# Design review: a minibinder for a RelE/ParE family toxin

The target was a RelE/ParE family toxin from a type II toxin-antitoxin system of Eggerthellaceae, or possibly one domain of it. Its site ran across two helices and a neighbouring strand, with hydrophobic side chains bordered by charged ones.

Target sequence: MNTDFSICVTDAFDDDLRDVLSYLMVDCGSPNAAERMVRAVDRAKELLTCSPFMNAVSSRPRWLGRSYREHYVLKYVIVYRIDGEVVWFLRLFHQTQLYERFVTEWAGSK

Starting minibinder, 81 residues: MLSYYLYKRKQKAQRRRAFKYLLRKIRRRRRRNNNHDDDDEVEEEVEAEMRELQRRFPGISRRFRRVFRLFLRWSFGRRRR

The predicted pose of the binder on its target:
């Protein structure tokens, strides 16, 4: 059987991508950055169709037990999961969103 | 500096309105029963929406219009949710 994986995108991922593009295009006024982002997400989709297991399951405490995987795209992280022959794009985070808890803990300790 | 500030503010507002308009079109298409997975039909629909966008928001630069086109192509080309 030569079935490739298919990509499915959740509403939450679409909302995240929309927020990123709105930030880059509207707030930053940076169409070049927004274009790079859309193209990079498209390339990630193509890559993960063929090689969905290239990223190990994330060991992040916040994802423990979820079988979530992380794929870095520019300064962002696609959070995805593999269910059968479907790759689910779940969320799109800026990498500092994954650092924010760490930074907040340090700022709050004093 | 005031006229430059007002110019930048107007440009930002126009980009916000254009983006909001695109989101409305995307949500409207999601609600329709999508019987079209043909790349040519998706491309035709994208270009029709881009012509309407240009008409409604003529001050949006070519670079921003290119990004809007890519985002429409991404959104209209989705297979499922």
């Amino acid at each position: 059987m030569n079935t490739d994986f298919s990509i499915c995108v959740t509403d939450a991922f679409d909302d995240d991508l929309r927020d990123v593009l709105s930030y880059l295009m509207v707030d930053c006024g940076s169409p070049n950055a927004a274009e790079r982002m859309v193209r990079a997400v498209d390339r990630a989709k193509e890559l993960l169709t063929c090689s969905p297991f290239m990223n190990a399951v994330s060991s992040r405490p916040r994802w423990l037990g979820r079988s979530y995987r992380e794929h870095y795209v520019l300064k962002y992280v696609i959070v995805y999961r593999i269910d059968g022959e479907v790759v689910w794009f779940l969320r799109l985070f800026h990498q500092t969103q994954l650092y924010e808890r760490f930074v907040t803990e340090w700022a709050g300790s004093k | 500096m005031l006229s430059y500030y007002l110019y930048k503010r107007k440009q930002k507002a126009q980009r916000r309105r254009a983006f909001k308009y695109l989101l409305r079109k995307i949500r409207r298409r999601r609600r329709r029963n999508n019987n079209h997975d043909d790349d040519d039909e998706v491309e035709e629909e994208v270009e029709a929406e881009m012509r309407e966008l240009q008409r409604r928001f003529p001050g949006i630069s070519r670079r921003f219009r290119r990004v809007f086109r890519l985002f429409l192509r991404w959104s209209f080309g989705r297979r499922r949710r």

The binder's first helix laid Phe19 against target Arg18, Leu21, Ser22 and Met25. Its third helix presented Phe64, Val67, Phe68, Leu70, Phe71 and Trp74, while its arginine-rich tail reached target Cys8, Val9, Asp11 and Asp14.

All structures and outcomes here were predicted computationally, without experimental confirmation. Each variant was made from the best design so far, and its swaps were carried forward only if it improved on that design.

## 1. p.Arg81Ser

Introduced into the starting design, p.Arg81Ser left predicted binding about the same. The binder's last residue had formed a salt bridge with target Asp11, whereas serine found no lasting partner. Binder Arg30 also stopped packing against target Asp14. The terminal bridge probably contributed little, as is common for exposed, mobile charge pairs. Arg81 was retained.

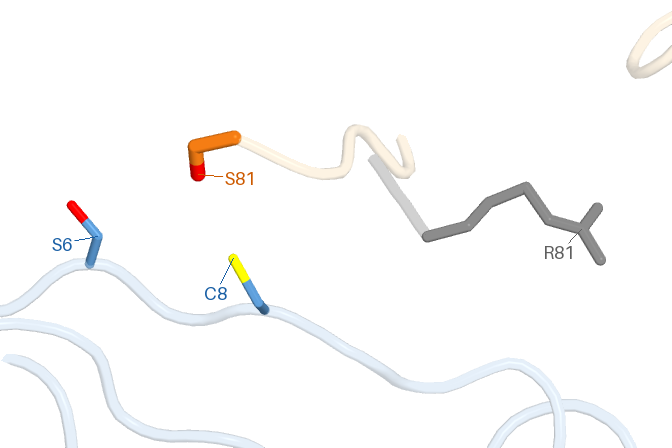
The p.Arg81Ser swap near target Ser6 and Cys8, with the old binder overlaid on the new pose, the old side chain gray, the new one orange and target residues blue. These views use one predicted model apiece and draw its polar contacts as dashes; the description keeps to bonds found in a majority of the models.

## 2. p.Arg66Asn/p.Leu70Glu

Modelling suggested that p.Arg66Asn/p.Leu70Glu left affinity lower than before. In the binder's third helix, Arg66 had paired with target Glu35, and Leu70 had rested against target Glu35, Val38 and Arg39. The variant could not be placed reliably. Removing a positive charge and adding a negative one near target Glu35 may have turned attraction into repulsion.

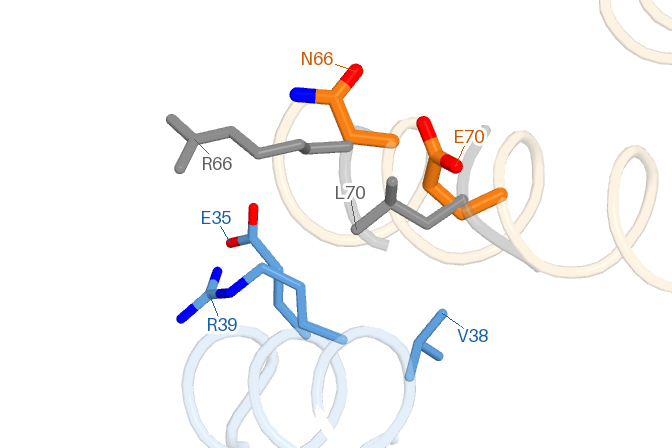
Binder swaps p.Arg66Asn/p.Leu70Glu beside target Glu35, Val38 and Arg39.

## 3. p.Leu70Pro/p.Arg80Thr

Compared with the starting design, the p.Leu70Pro/p.Arg80Thr variant was predicted to bind far worse. It replaced the same helical leucine and a tail arginine that had touched target Cys8, and no dependable complex emerged. Proline breaks helical hydrogen bonding, making it the likelier cause, although the swaps were not separated.

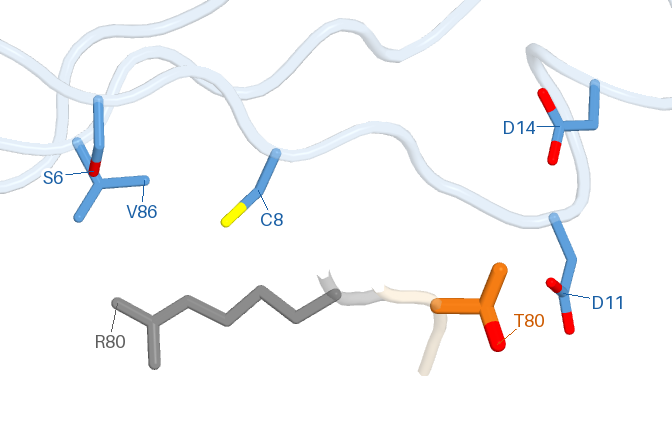
The p.Arg80Thr swap, overlaid on the earlier pose, with target Ser6, Cys8, Asp11, Asp14 and Val86.

## 4. p.Leu70Val

With p.Leu70Val, the design was expected to be a far poorer binder. Leucine's contacts with target Glu35, Val38 and Arg39 gave way to an uncertain arrangement. Valine is also hydrophobic, but it branches close to the backbone and suits helices less well, which may explain part of the drop.

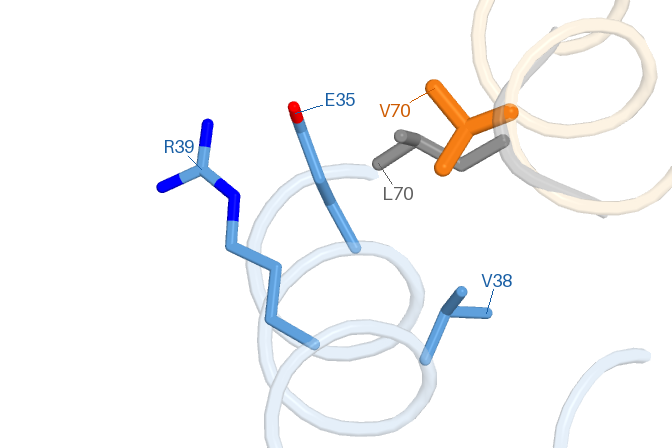
Binder swap p.Leu70Val with target Glu35, Val38 and Arg39.

## 5. p.Arg30His/p.Phe68Tyr

Swapped into the starting design, p.Arg30His/p.Phe68Tyr impaired predicted binding. Binder Arg30, in the first helix, had made a salt bridge with target Asp14, and binder Phe68 had leaned on target Met25. The new placement was unreliable. A mostly neutral histidine could have weakened the charge pairing, or tyrosine's hydroxyl could have been awkward to bury.

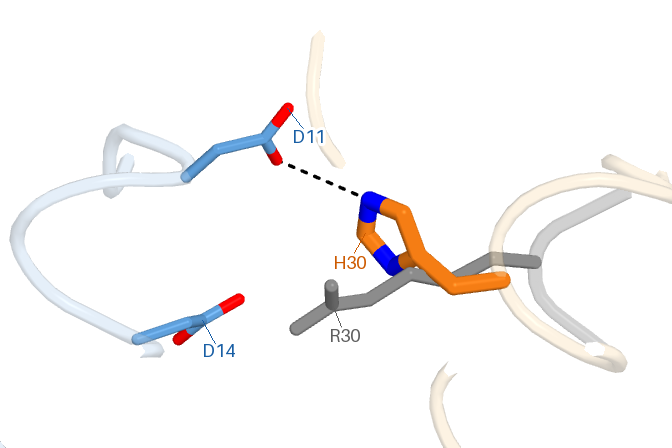
Binder swap p.Arg30His near target Asp11 and Asp14.

## 6. p.Leu70Ala

The model put affinity lower after p.Leu70Ala. Where leucine had covered target Glu35, Val38 and Arg39, alanine only grazed Val38. Packing also disappeared between binder Arg66 and target Glu35, and between binder Arg30 and target Asp14. With these neighbours, the short side chain apparently left the interface underfilled.

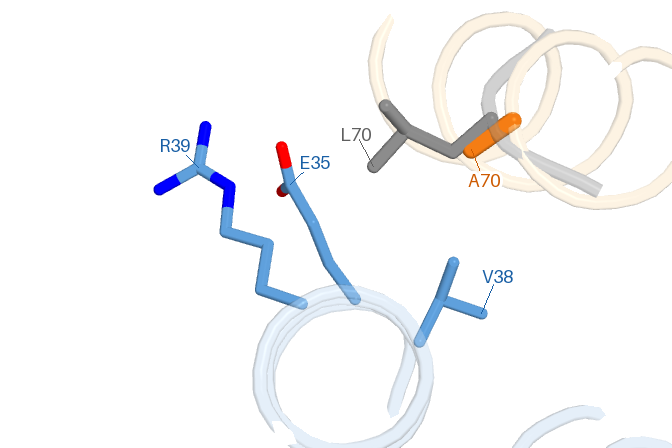
Binder swap p.Leu70Ala facing target Glu35, Val38 and Arg39.

## 7. p.Lys12Trp/p.Phe19Tyr

Set against the starting design, p.Lys12Trp/p.Phe19Tyr had far worse computed binding. Binder Lys12 had touched target Val26 and paired with target Asp27, while binder Phe19 had occupied the patch around target Leu21 and Met25. No trustworthy pose resulted. The lost charge, the added bulk or a hydroxyl on that hydrophobic patch could each have contributed.

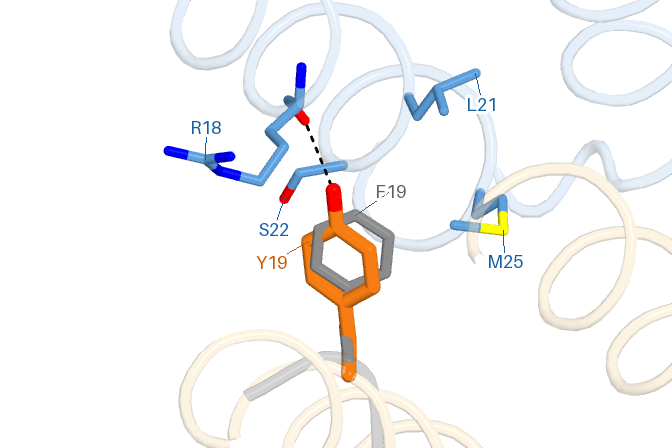
Binder swap p.Phe19Tyr among target Arg18, Leu21, Ser22 and Met25.

## 8. p.Arg16Trp

The p.Arg16Trp swap gave a much poorer predicted binder. In the first helix, Arg16 had lain against target Val26 and formed a salt bridge with target Asp27. With tryptophan, the binder's position became uncertain. A rigid, neutral ring was presumably a poor substitute for a flexible cation at this acidic edge.

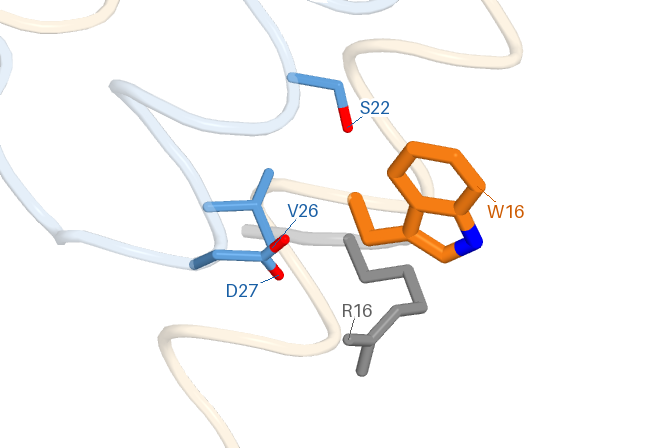
Binder swap p.Arg16Trp beside target Ser22, Val26 and Asp27.

## 9. p.Arg16Ile/p.Arg63Asn

Made together, p.Arg16Ile/p.Arg63Asn weakened modelled binding. Binder Ile16 merely brushed target Val26 and could not pair with target Asp27, while binder Asn63 preserved the contact with target Pro31. Binder Arg15 lost its hydrogen bonds to the backbone of target Met25 and Val26, and binder Arg30 its packing on target Asp14. This pointed toward position 16, without isolating it.

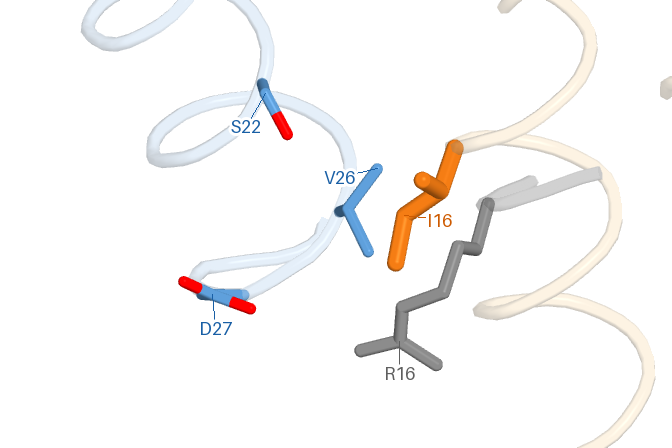
Binder swap p.Arg16Ile with target Ser22, Val26 and Asp27.

## 10. p.Phe68Gln/p.Leu70Ser

Modelling suggested that p.Phe68Gln/p.Leu70Ser left affinity far lower. Binder Phe68 had met target Met25, and binder Leu70 the surface around target Val38. With both made polar, no convincing complex was found. The third helix probably lost hydrophobic packing, and perhaps some stability.

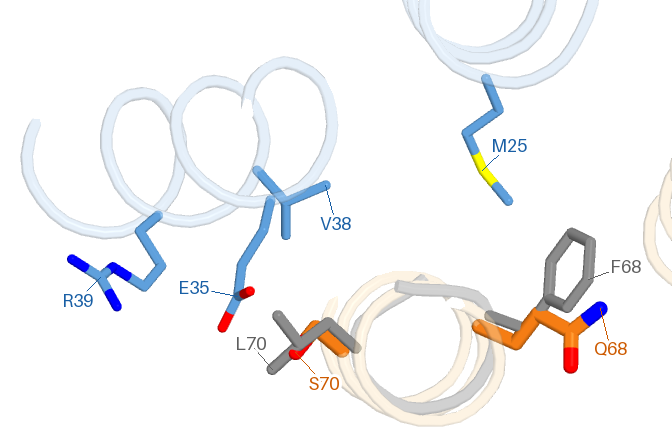
Binder swaps p.Phe68Gln/p.Leu70Ser opposite target Met25, Glu35, Val38 and Arg39.

## 11. p.Lys12Ser/p.Arg78Tyr

Against the starting design, predicted binding of p.Lys12Ser/p.Arg78Tyr was judged worse. Binder Ser12 gave up lysine's contacts with target Val26 and Asp27. Binder Tyr78 still touched target Val9, but lost arginine's hydrogen bond to that backbone and replaced the salt bridge to target Asp14 with a hydrogen bond. Binder Arg15 and Arg30 suffered the same losses as in variant 9, so both ends of the interface may have loosened.

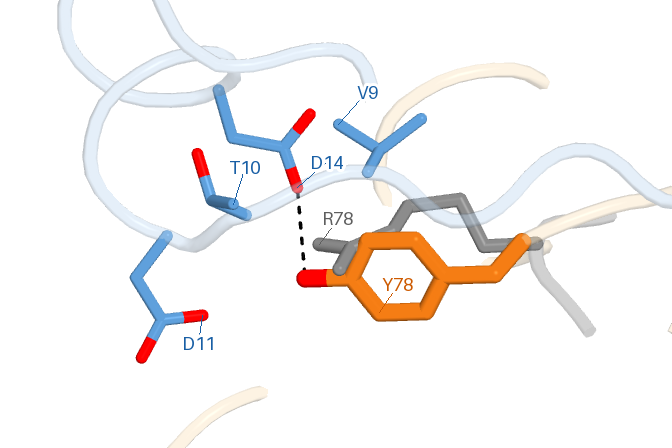
Binder swap p.Arg78Tyr near target Val9, Thr10, Asp11 and Asp14.

## 12. p.Val67Ala/p.Trp74Tyr

With p.Val67Ala/p.Trp74Tyr, the binder was expected to bind better, and it became the best design so far. Binder Val67 had contacted target Met25, Pro31, Ala34 and Glu35, of which alanine kept only Pro31.

Binder Tyr74 retained tryptophan's packing on target Leu17, Val41, Asp42 and Lys45, left Val9 and Phe13, and added Val38. The hydrogen bond from this position moved from target Asp14 to Lys45, and binder Arg30 stopped packing on target Asp14. Smaller side chains may have let the third helix settle more comfortably, but neither swap could be credited alone.

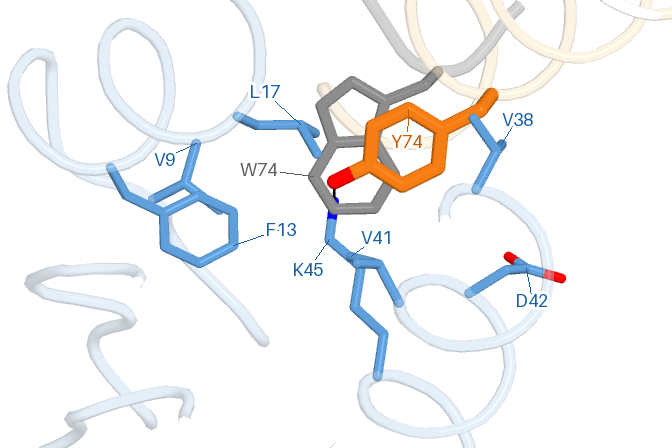
Binder swap p.Trp74Tyr among target Val9, Phe13, Leu17, Val38, Val41, Asp42 and Lys45.

## 13. p.Phe71Arg/p.Tyr74Trp

Swapped into the best design so far, p.Phe71Arg/p.Tyr74Trp severely impaired predicted binding. Binder Phe71 had sat against target Leu21 and Val38, and binder Tyr74 had hydrogen-bonded to target Lys45. The variant had no reliable placement. Since the starting design had accommodated tryptophan, the likelier problem was arginine's charge on a hydrophobic surface.

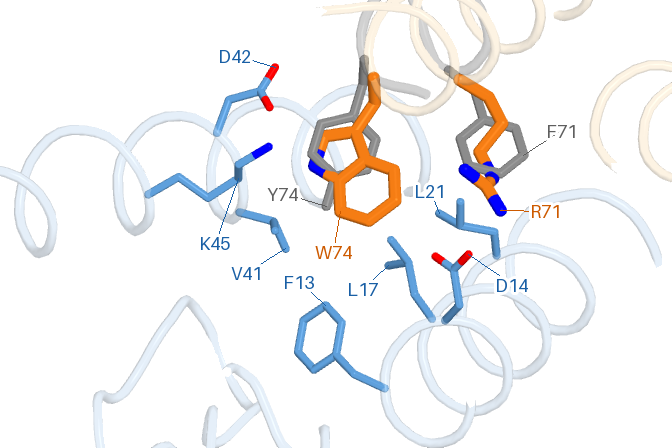
Binder swaps p.Phe71Arg/p.Tyr74Trp with target Phe13, Asp14, Leu17, Leu21, Val41, Asp42 and Lys45.

## 14. p.Arg15Trp/p.Ala67Asn

The model indicated much lower affinity after p.Arg15Trp/p.Ala67Asn. Binder Arg15 had hydrogen-bonded to the backbone of target Met25 and Val26, and binder Ala67 had abutted target Pro31. The new complex was too uncertain to interpret. Tryptophan probably could not reproduce arginine's hydrogen bonds, and asparagine may have been too large or polar for its place.

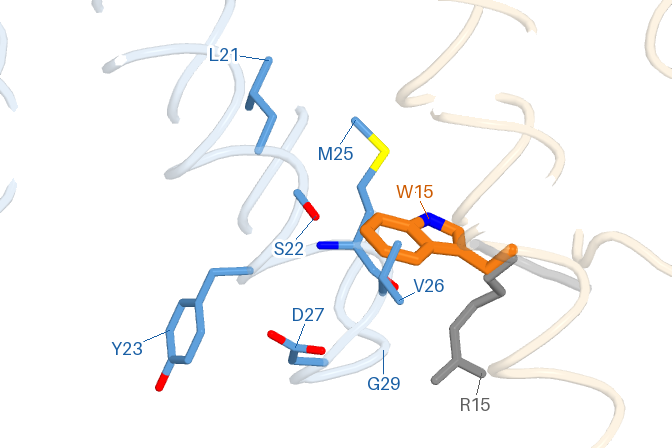
The p.Arg15Trp swap, overlaid on the earlier pose, near target residues including Met25, Val26, Asp27 and Gly29.

## 15. p.Leu70Ala

Compared with the best design so far, p.Leu70Ala had better predicted binding and was carried forward. Leucine had packed against target Glu35, Val38 and Arg39, whereas alanine only skimmed the first two, so the contacts alone did not explain the gain.

The same swap had been unfavourable in variant 6, before the binder carried Ala67 and Tyr74. Those neighbours may have reseated the helix so that a small, helix-favouring residue fitted better.

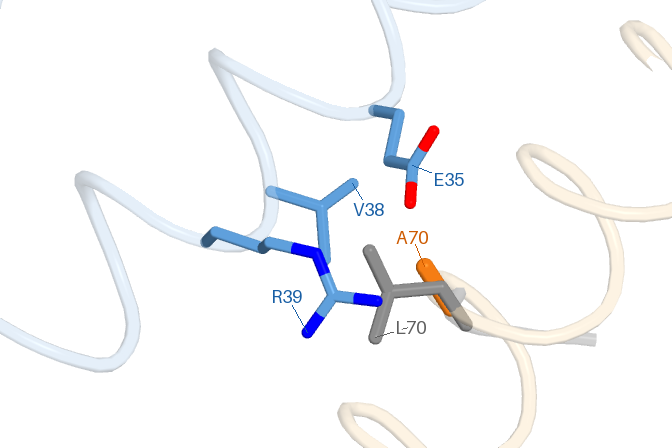
Binder swap p.Leu70Ala beside target Glu35, Val38 and Arg39.

## 16. p.Phe64Leu/p.Phe71Asn

The p.Phe64Leu/p.Phe71Asn pair gave a far poorer predicted binder. Binder Phe64 had covered target Met25, Gly29 and Pro31, and binder Phe71 target Leu21 and Val38. Without these rings, no clear binding arrangement emerged. Lost hydrophobic coverage was a plausible cause, consistent with variant 13, though Phe71 was never changed alone.

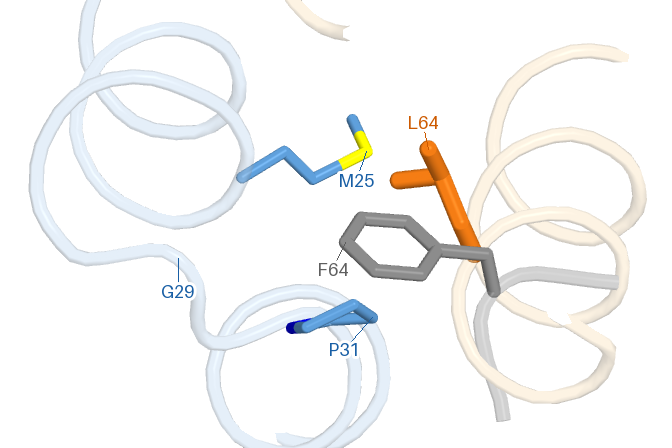
Binder swap p.Phe64Leu facing target Met25, Gly29 and Pro31.

## 17. p.Asp37Ala/p.Arg78Thr

Added to the best design so far, p.Asp37Ala/p.Arg78Thr boosted predicted binding, and both swaps were kept. Binder loop position 37 had no persistent target contact before or after. Binder Arg78 had by now lost its hold on the target, whereas Thr78 packed against target Val9 and Lys45 and hydrogen-bonded to the latter.

Binder Arg79 gained a backbone-to-backbone hydrogen bond with target Val9, and binder Arg80 gained salt bridges with target Asp11 and Asp14. Meanwhile, binder Lys12 let go of target Asp27, and binder Tyr74 lost its hydrogen bond to target Lys45. A better-anchored tail plausibly outweighed these losses, although an indirect effect of binder Ala37 remained possible.

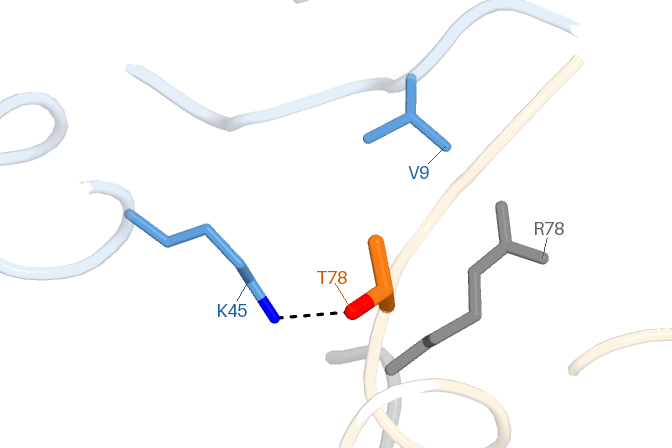
Binder swap p.Arg78Thr with target Val9 and Lys45.

## The resulting design

Variant 17 was the best overall, combining p.Asp37Ala/p.Val67Ala/p.Leu70Ala/p.Trp74Tyr/p.Arg78Thr. It was predicted to bind far better than the start, with a confidently modelled interface.

Final sequence: MLSYYLYKRKQKAQRRRAFKYLLRKIRRRRRRNNNHADDDEVEEEVEAEMRELQRRFPGISRRFRRAFRAFLRYSFGTRRR

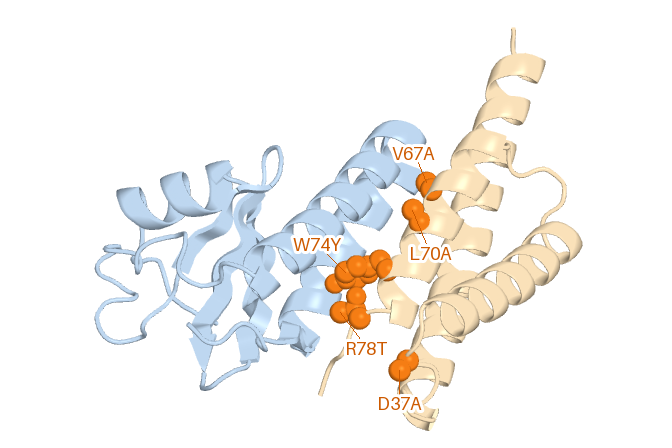
The final complex, with the target pale blue, the binder pale orange and side chains that differ from the start as orange spheres.

## What the predictions favoured

The predictions favoured an aromatic centre, with binder Phe19, Phe64, Phe68 and Phe71 covering the surface around target Leu21 and Met25, and binder Tyr74 reaching target Leu17, Val38 and Val41. Small residues suited the positions between the rings, but in combination: binder Ala67 arrived with Tyr74, and Ala70 helped only after that pair.

Polar contacts framed this centre. At one end, binder Arg15 held the backbone of target Met25 and Val26, and arginine was preferred to the hydrophobic alternatives at binder position 16. At the other, binder Thr78 met target Lys45, the binder's Arg79 backbone paired with target Val9, and binder Arg80 matched target Asp11 and Asp14. Binder Arg81 appeared dispensable in the starting design.

The changes to avoid were polar or charged replacements for the central phenylalanines, and valine, proline or polar residues at binder position 70, although most of that evidence came from paired swaps. A swap rejected in one setting could still deserve another test once its neighbours had changed.